Researcher: The target is the Winged helix DNA-binding domain-containing protein: MSEDGFDLIIHAPNRLKICALLDSVERAEFGVVQERLGVSASVLSKHVGVLMDAGYVRQDKAVRDTRQRVWLLLTSAGREAYRGHVAALHEIVAQASEPAVGGGDA

The starting nanobody, numbered sequentially along its chain, is: QVQLVETGGGLVQPGGSLRLSCTASGFTFSKSLMYWVRQAPGKGLEWLSGISGDGGRTSYARSVKGRFTISRDNAKNTLYLQMNSLQPDDTAVYFCVKLDDDENDPYPTRYWGQGTQVTVSS

Here is the predicted structure of the unmutated complex.
Amino acid sequence: MSEDGFDLIIHAPNRLKICALLDSVERAEFGVVQERLGVSASVLSKHVGVLMDAGYVRQDKAVRDTRQRVWLLLTSAGREAYRGHVAALHEIVAQASEPAVGGGDA
Amino acid sequence: QVQLVETGGGLVQPGGSLRLSCTASGFTFSKSLMYWVRQAPGKGLEWLSGISGDGGRTSYARSVKGRFTISRDNAKNTLYLQMNSLQPDDTAVYFCVKLDDDENDPYPTRYWGQGTQVTVSS
Repeated sequence: MSEDGFDLIIHAPNRLKICALLDSVERAEFGVVQERLGVSASVLSKHVGVLMDAGYVRQDKAVRDTRQRVWLLLTSAGREAYRGHVAALHEIVAQASEPAVGGGDA
Repeated sequence: QVQLVETGGGLVQPGGSLRLSCTASGFTFSKSLMYWVRQAPGKGLEWLSGISGDGGRTSYARSVKGRFTISRDNAKNTLYLQMNSLQPDDTAVYFCVKLDDDENDPYPTRYWGQGTQVTVSS
């Protein structure tokens, strides 16, 4: 039960969105992720911090066009955890959607 | 004020066991996601395990799965980490963390205890 892939760190609205976005690419600039989520840099940084604590996200810093840019990526562990969490959510939804067996009382 | 106090650290031989406790006050413990992290000498923070407010869901880092068990006693406002099969690489300061994170909170806040030292001496 605790090993069904459901992940307590990923199961928050903003962190699920971060993982979903990063799973679709190899990396994304911090500012791009921020714009897609519609949150402040401070809010994004704190959610990224929680994901980094878990070992799921890494950030890389690189200079481009004389500016330091921050890139976000899922680690291998983060990608596995995210996809396991999504699979666990699908199981929960599938069980709730199971058709009622039926009496025709209505 | 949120307060978290870790106890139960100490010196243990390889293969030994320890149980850490974290006593919480200043918030509704039974509604809070709690986790353990550690920091080995000269290393960054490593998340170890988390537990939902009601204790119904737990998760573990691969490095400790099968050896460590997180639990909580909501009547005593206490979080636990049972650590078995300890090895020298488990030597670290261990911290209890409250994550202030609700479904609509755009701004998660982490509250930390002072930490407790665990030393596994070969």

Modeller: Every structure and binding outcome here is a computed prediction, not a measurement.

Researcher: What does S52Y, in the binder's CDR2, do?

Modeller: It is predicted to be advantageous, and this candidate becomes the incumbent, the design that later mutations build on. Serine only grazes target L8, whereas tyrosine lies against target F6 and L8, probably covering these hydrophobic side chains better. Elsewhere, binder K65 gains a salt bridge with target D4, and binder Y35 loses its hydrogen bond to target D53.

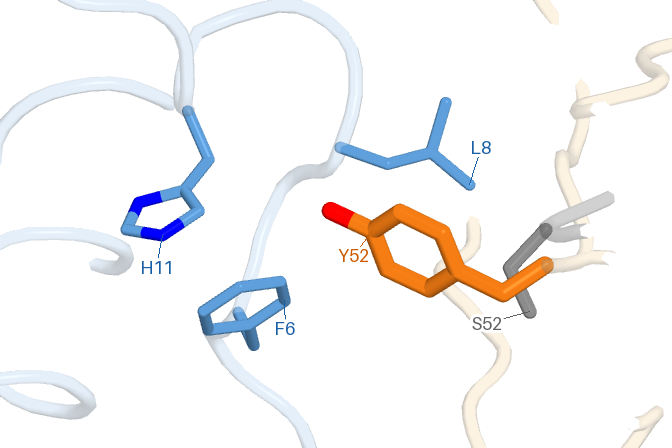
S52Y, with the old side chain gray, the new one orange and target F6, L8 and H11 blue. In every panel, a dashed line is a polar contact in that particular model; a bond that most other predictions lack is treated as absent in the text.

Researcher: And Y52F, which removes the hydroxyl?

Modeller: Predicted affinity is lower, so Y52 stays. The candidate cannot be placed reliably on the target. The hydroxyl seems to matter, though tyrosine's contacts with target F6 and L8 do not show why.

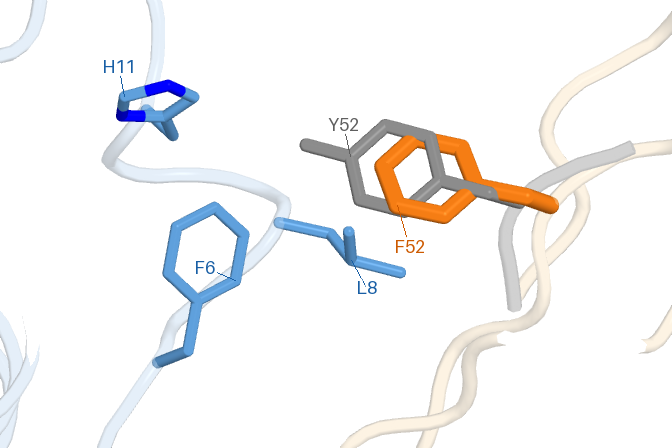
Y52F beside target F6, L8 and H11.

Researcher: What about Y52T?

Modeller: That is predicted to be damaging, and no dependable binding arrangement emerges. Threonine has a hydroxyl, but may be too short to cover target F6 and L8 as tyrosine does.

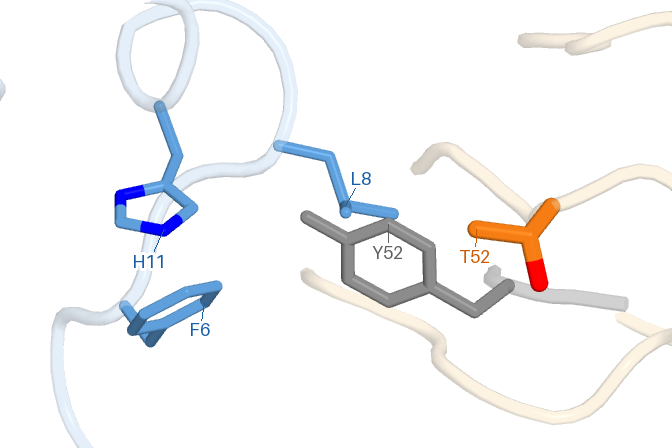
Y52T with target F6, L8 and H11.

Researcher: How does Y35R, in CDR1, fare?

Modeller: Predicted affinity is far lower. Tyrosine rests against target I9, while the arginine candidate has no trustworthy pose. A flexible, charged side chain plausibly makes a poor neighbour for that nonpolar residue.

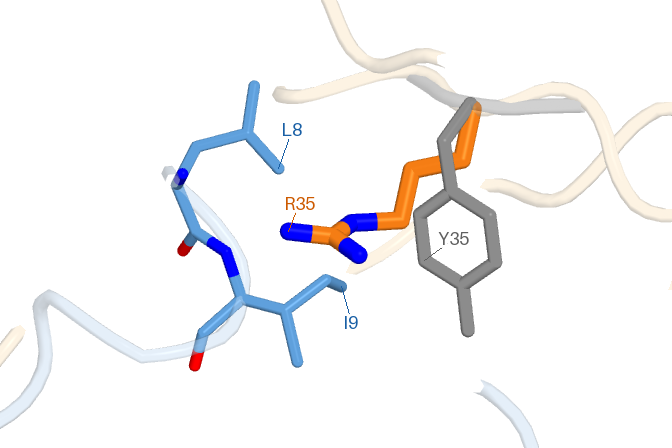
Y35R laid onto the incumbent's pose, near target L8 and I9.

Researcher: What happens with P108W in CDR3?

Modeller: It is predicted to be severely damaging. Proline nestles against K46, H47 and V50 on a target helix, and with tryptophan the binder's placement becomes uncertain. The large ring may not fit, and the loop also gives up proline's backbone restraint.

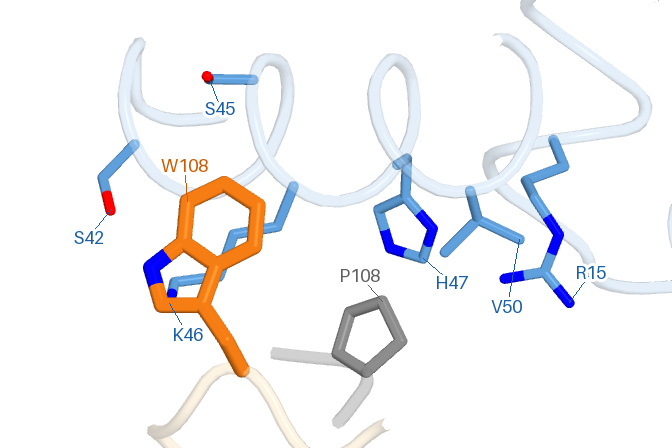
P108W laid onto the incumbent's pose, with target R15, S42, S45, K46, H47 and V50.

Researcher: And D101E, in the same loop?

Modeller: Predicted affinity is higher, and E101 joins the incumbent. Both acids form a salt bridge with target R15. Glutamate's extra methylene may let the charges meet more comfortably, but the unchanged contact cannot confirm that.

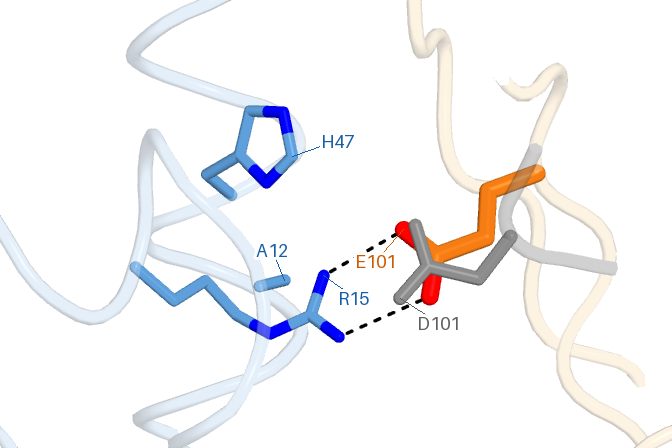
D101E with target A12, R15 and H47.

Researcher: What does P106V do in CDR3?

Modeller: It is predicted to be tolerated, with essentially no change, so the incumbent stands. Proline only brushes target N14, V43 and H47. Valine makes a backbone hydrogen bond to that histidine, as it has an amide hydrogen that proline lacks or perhaps simply shifts the loop. Binder K65 stops resting against target D4, which may offset any gain.

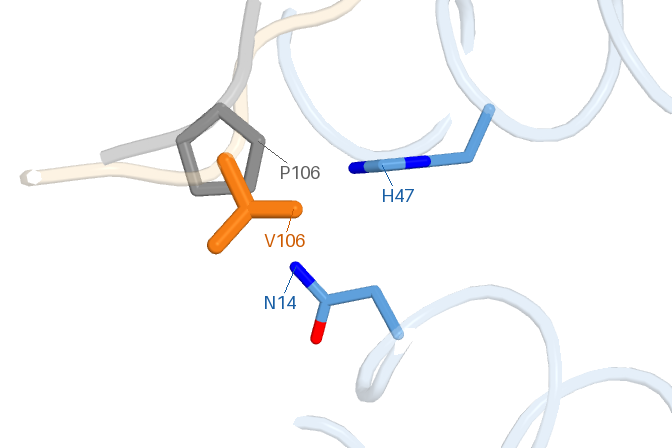
P106V beside target N14 and H47.

Researcher: How about P108Q?

Modeller: Predicted affinity falls steeply, and the complex cannot be modelled with confidence. Since glutamine and tryptophan both do badly, tryptophan's bulk is unlikely to be the whole story. Proline's compact, rigid shape probably suits target K46, H47 and V50.

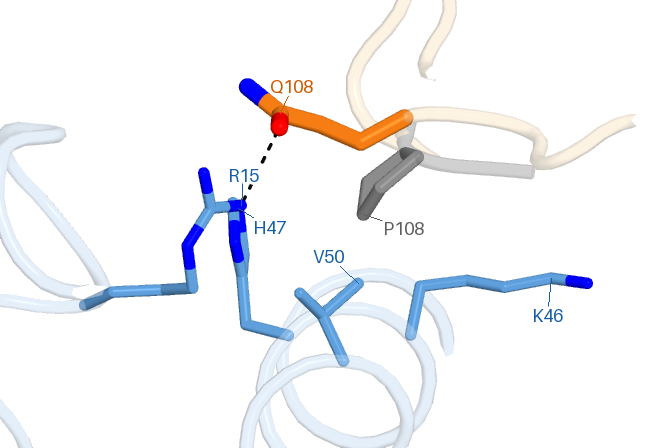
P108Q with target R15, K46, H47 and V50.

Researcher: What comes of P106D+T109S, both in CDR3?

Modeller: The pair is predicted to be advantageous, and both are carried forward. Aspartate replaces proline's glancing contacts with a hydrogen bond to target N14, whose amide is a natural partner for a carboxylate. Binder residue 109 has no lasting target contact before or after, and binder K65 loses its packing against target D4. The new bond may help, but neither mutation can be credited alone.

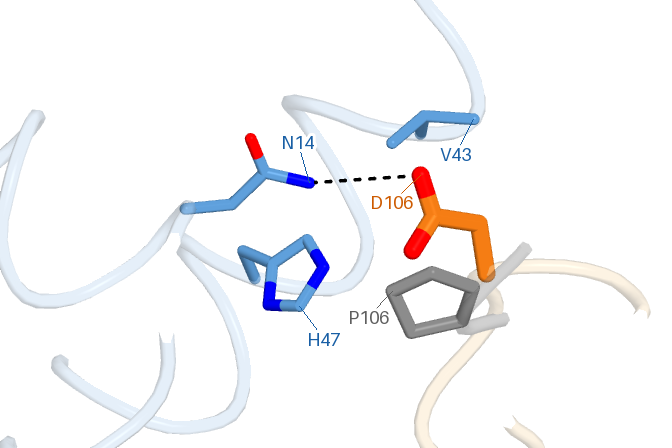
P106D with target N14, V43 and H47.

Researcher: And Y35W+L99I, spanning CDR1 and CDR3?

Modeller: Together they are predicted to be very damaging. In the incumbent, Y35 meets target I9 and L99 meets target V50; the candidate has no reliable placement. A larger ring or a shifted branch could spoil these nonpolar fits, but their effects cannot be separated.

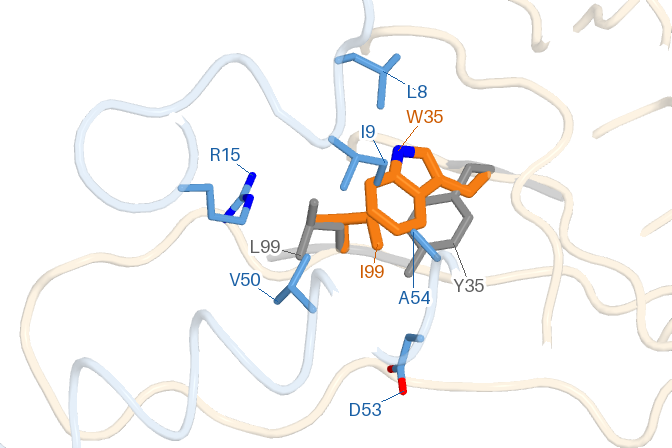
Y35W+L99I laid onto the incumbent's pose, with target L8, I9, R15, V50, D53 and A54.

Researcher: What about Y35F by itself?

Modeller: Predicted affinity is much lower. Phenylalanine touches target I9 just as tyrosine does. Binder R110 gains packing against target D53, while binder Y107 loses it against target S42. The hydroxyl appears important, but these small shifts do not explain so large a drop.

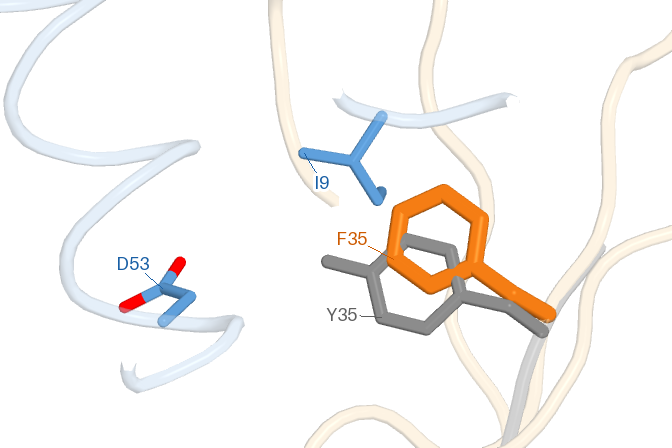
Y35F beside target I9 and D53.

Researcher: How does L33F, in CDR1, compare with the incumbent?

Modeller: It is predicted to be strongly damaging. Leucine contacts target L8, and phenylalanine reaches target I9 too. Binder R57, K65 and D105 gain contact with target L8, D4 and H47 respectively, while binder Y107 slips off target S42. The contacts leave the loss unexplained, and show that touching more of the target need not improve a design.

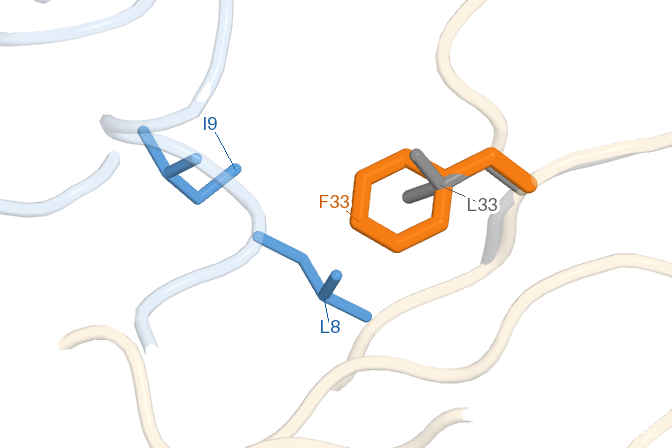
L33F with target L8 and I9.

Researcher: And I51L in CDR2?

Modeller: Predicted affinity drops sharply. Either residue merely skims target L8, so the interface offers no clear reason. Isoleucine may support the shape of the binder's own loop.

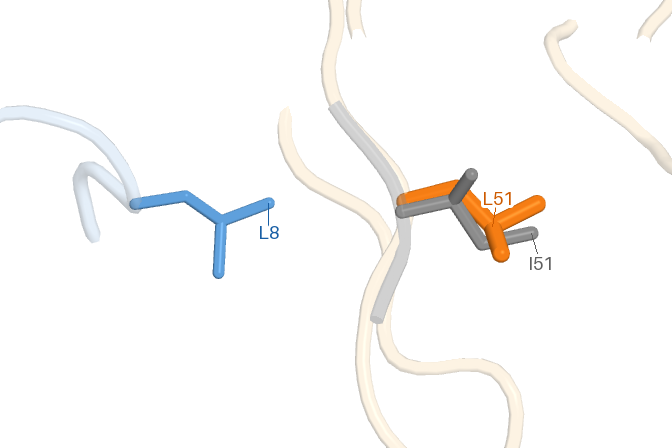
I51L near target L8.

Researcher: What does Y107S do in CDR3?

Modeller: Predicted affinity is higher, making this the new incumbent. Tyrosine lies across target S42, V43 and K46, whereas serine makes a hydrogen bond to that lysine. A small polar partner may suit this part of the helix better than a broad ring.

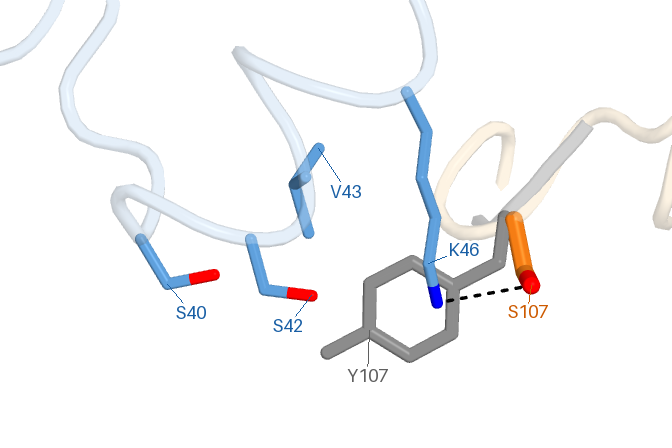
Y107S with target S40, S42, V43 and K46.

Researcher: How does S59M, in CDR2, turn out?

Modeller: It is predicted to be highly damaging. Serine hydrogen-bonds to the backbone of target L8, and methionine trades that for nonpolar contact with target F6 and L8. The added packing probably cannot make up for depriving a backbone group of its partner.

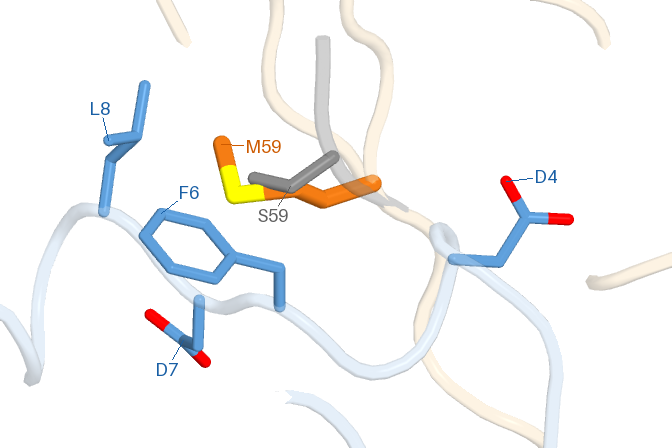
S59M with target D4, F6, D7 and L8.

Researcher: What about D106N, which removes a charge from CDR3?

Modeller: Predicted affinity is lower, so D106 stays. Aspartate now sits against target V43, while asparagine instead makes a backbone hydrogen bond to target H47. Binder R110 gains packing against target D53, but binder D105 loses its contact with target P13 and its backbone-mediated hydrogen bonds with target N14. Aspartate may therefore help by positioning its neighbour.

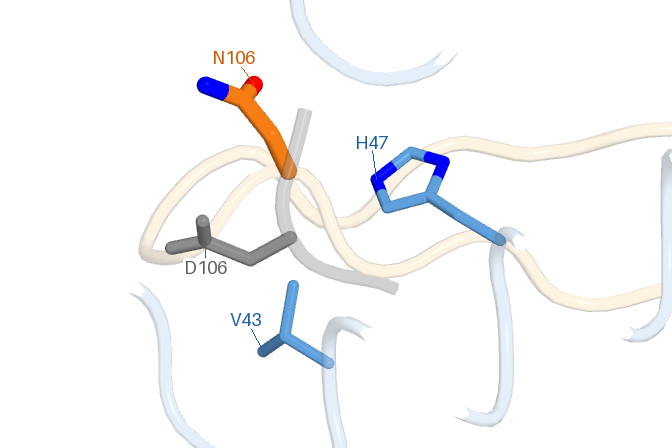
D106N beside target V43 and H47.

Researcher: And Y35F, now that the incumbent carries S107?

Modeller: Predicted affinity is again far lower. Both rings contact target I9, and binder S59 gains a hydrogen bond to the backbone of target F6. The preference for tyrosine holds in both backgrounds, still without an explanation in the contacts.

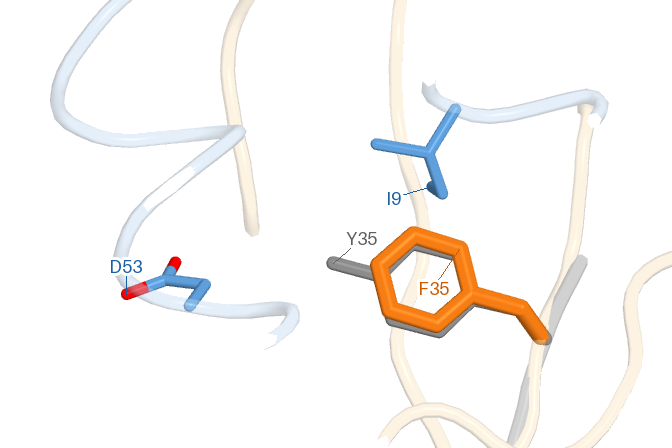
Y35F with target I9 and D53.

Researcher: What happens with R57L+D105H, in CDR2 and CDR3?

Modeller: The combination is predicted to be damaging. Leucine keeps arginine's contact with target F6 and adds target L8. Histidine retains aspartate's contact with target P13 and its backbone hydrogen bond to target H47, but loses the packing and hydrogen bonds with target N14. Binder D106 also leaves target V43. Losing that polar network is a plausible cause, though neither mutation is tested alone.

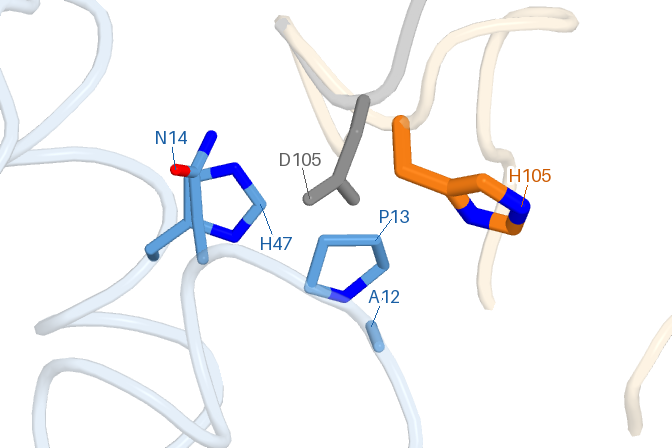
D105H with target A12, P13, N14 and H47.

Researcher: And Y52G, in CDR2?

Modeller: Predicted affinity is lower, and the incumbent is kept. Tyrosine leans on target L8, which glycine hardly reaches. As with serine and threonine, a small residue probably leaves this hydrophobic spot poorly covered.

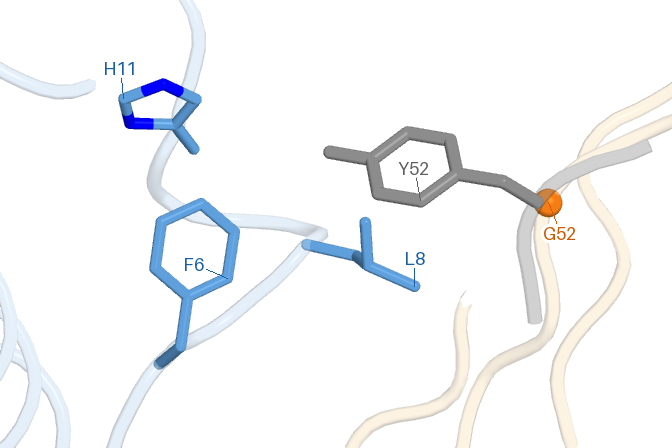
Y52G with target F6, L8 and H11.

Researcher: Which design is best overall?

Modeller: The one carrying S52Y+D101E+P106D+Y107S+T109S. Its predicted affinity is far higher than the starting nanobody's, and its interface is modelled with confidence. Its sequence is: QVQLVETGGGLVQPGGSLRLSCTASGFTFSKSLMYWVRQAPGKGLEWLSGIYGDGGRTSYARSVKGRFTISRDNAKNTLYLQMNSLQPDDTAVYFCVKLDEDENDDSPSRYWGQGTQVTVSS

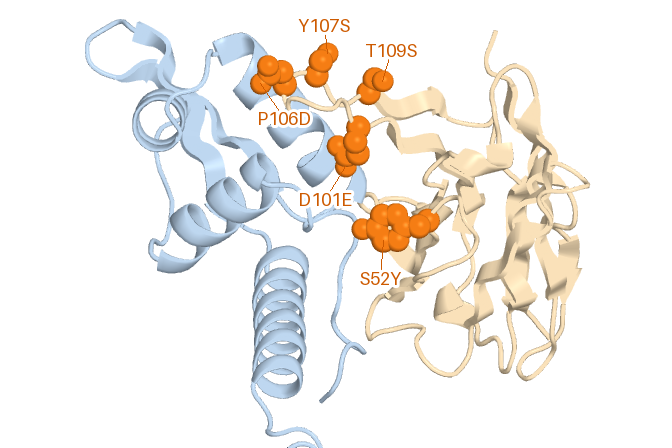
The whole final complex, with the target pale blue, the binder pale orange and side chains that differ from the start as orange spheres.

Researcher: What does this target want from a binder?

Modeller: At the target's hydrophobic loop of F6, L8 and I9, the predictions favor tyrosines at binder positions 35 and 52, hydroxyls included, and a small serine at 59 to bond with the backbone. They also favor keeping binder L33 and I51.

In CDR3, they favor glutamate at 101 opposite target R15, aspartate at 106 and probably 105 around target N14 and V43, a small polar residue at 107 for target K46, and proline at 108 against the helix. Binder L99 adds nonpolar contact with target V50.

Other modelled contacts go untested by mutation. Binder R62, K65 and R110 form salt bridges with target E80, D4 and D53 respectively. In the binder's framework, W47 lies against target I9 and A54, while L45 and W112 meet target D53.

The predictions argue against replacing binder Y35, Y52 or P108, enlarging L33, neutralizing D106, or trading the hydrogen bond of S59 for hydrophobic bulk. Even swaps as conservative as Y35F and I51L carry a heavy predicted cost.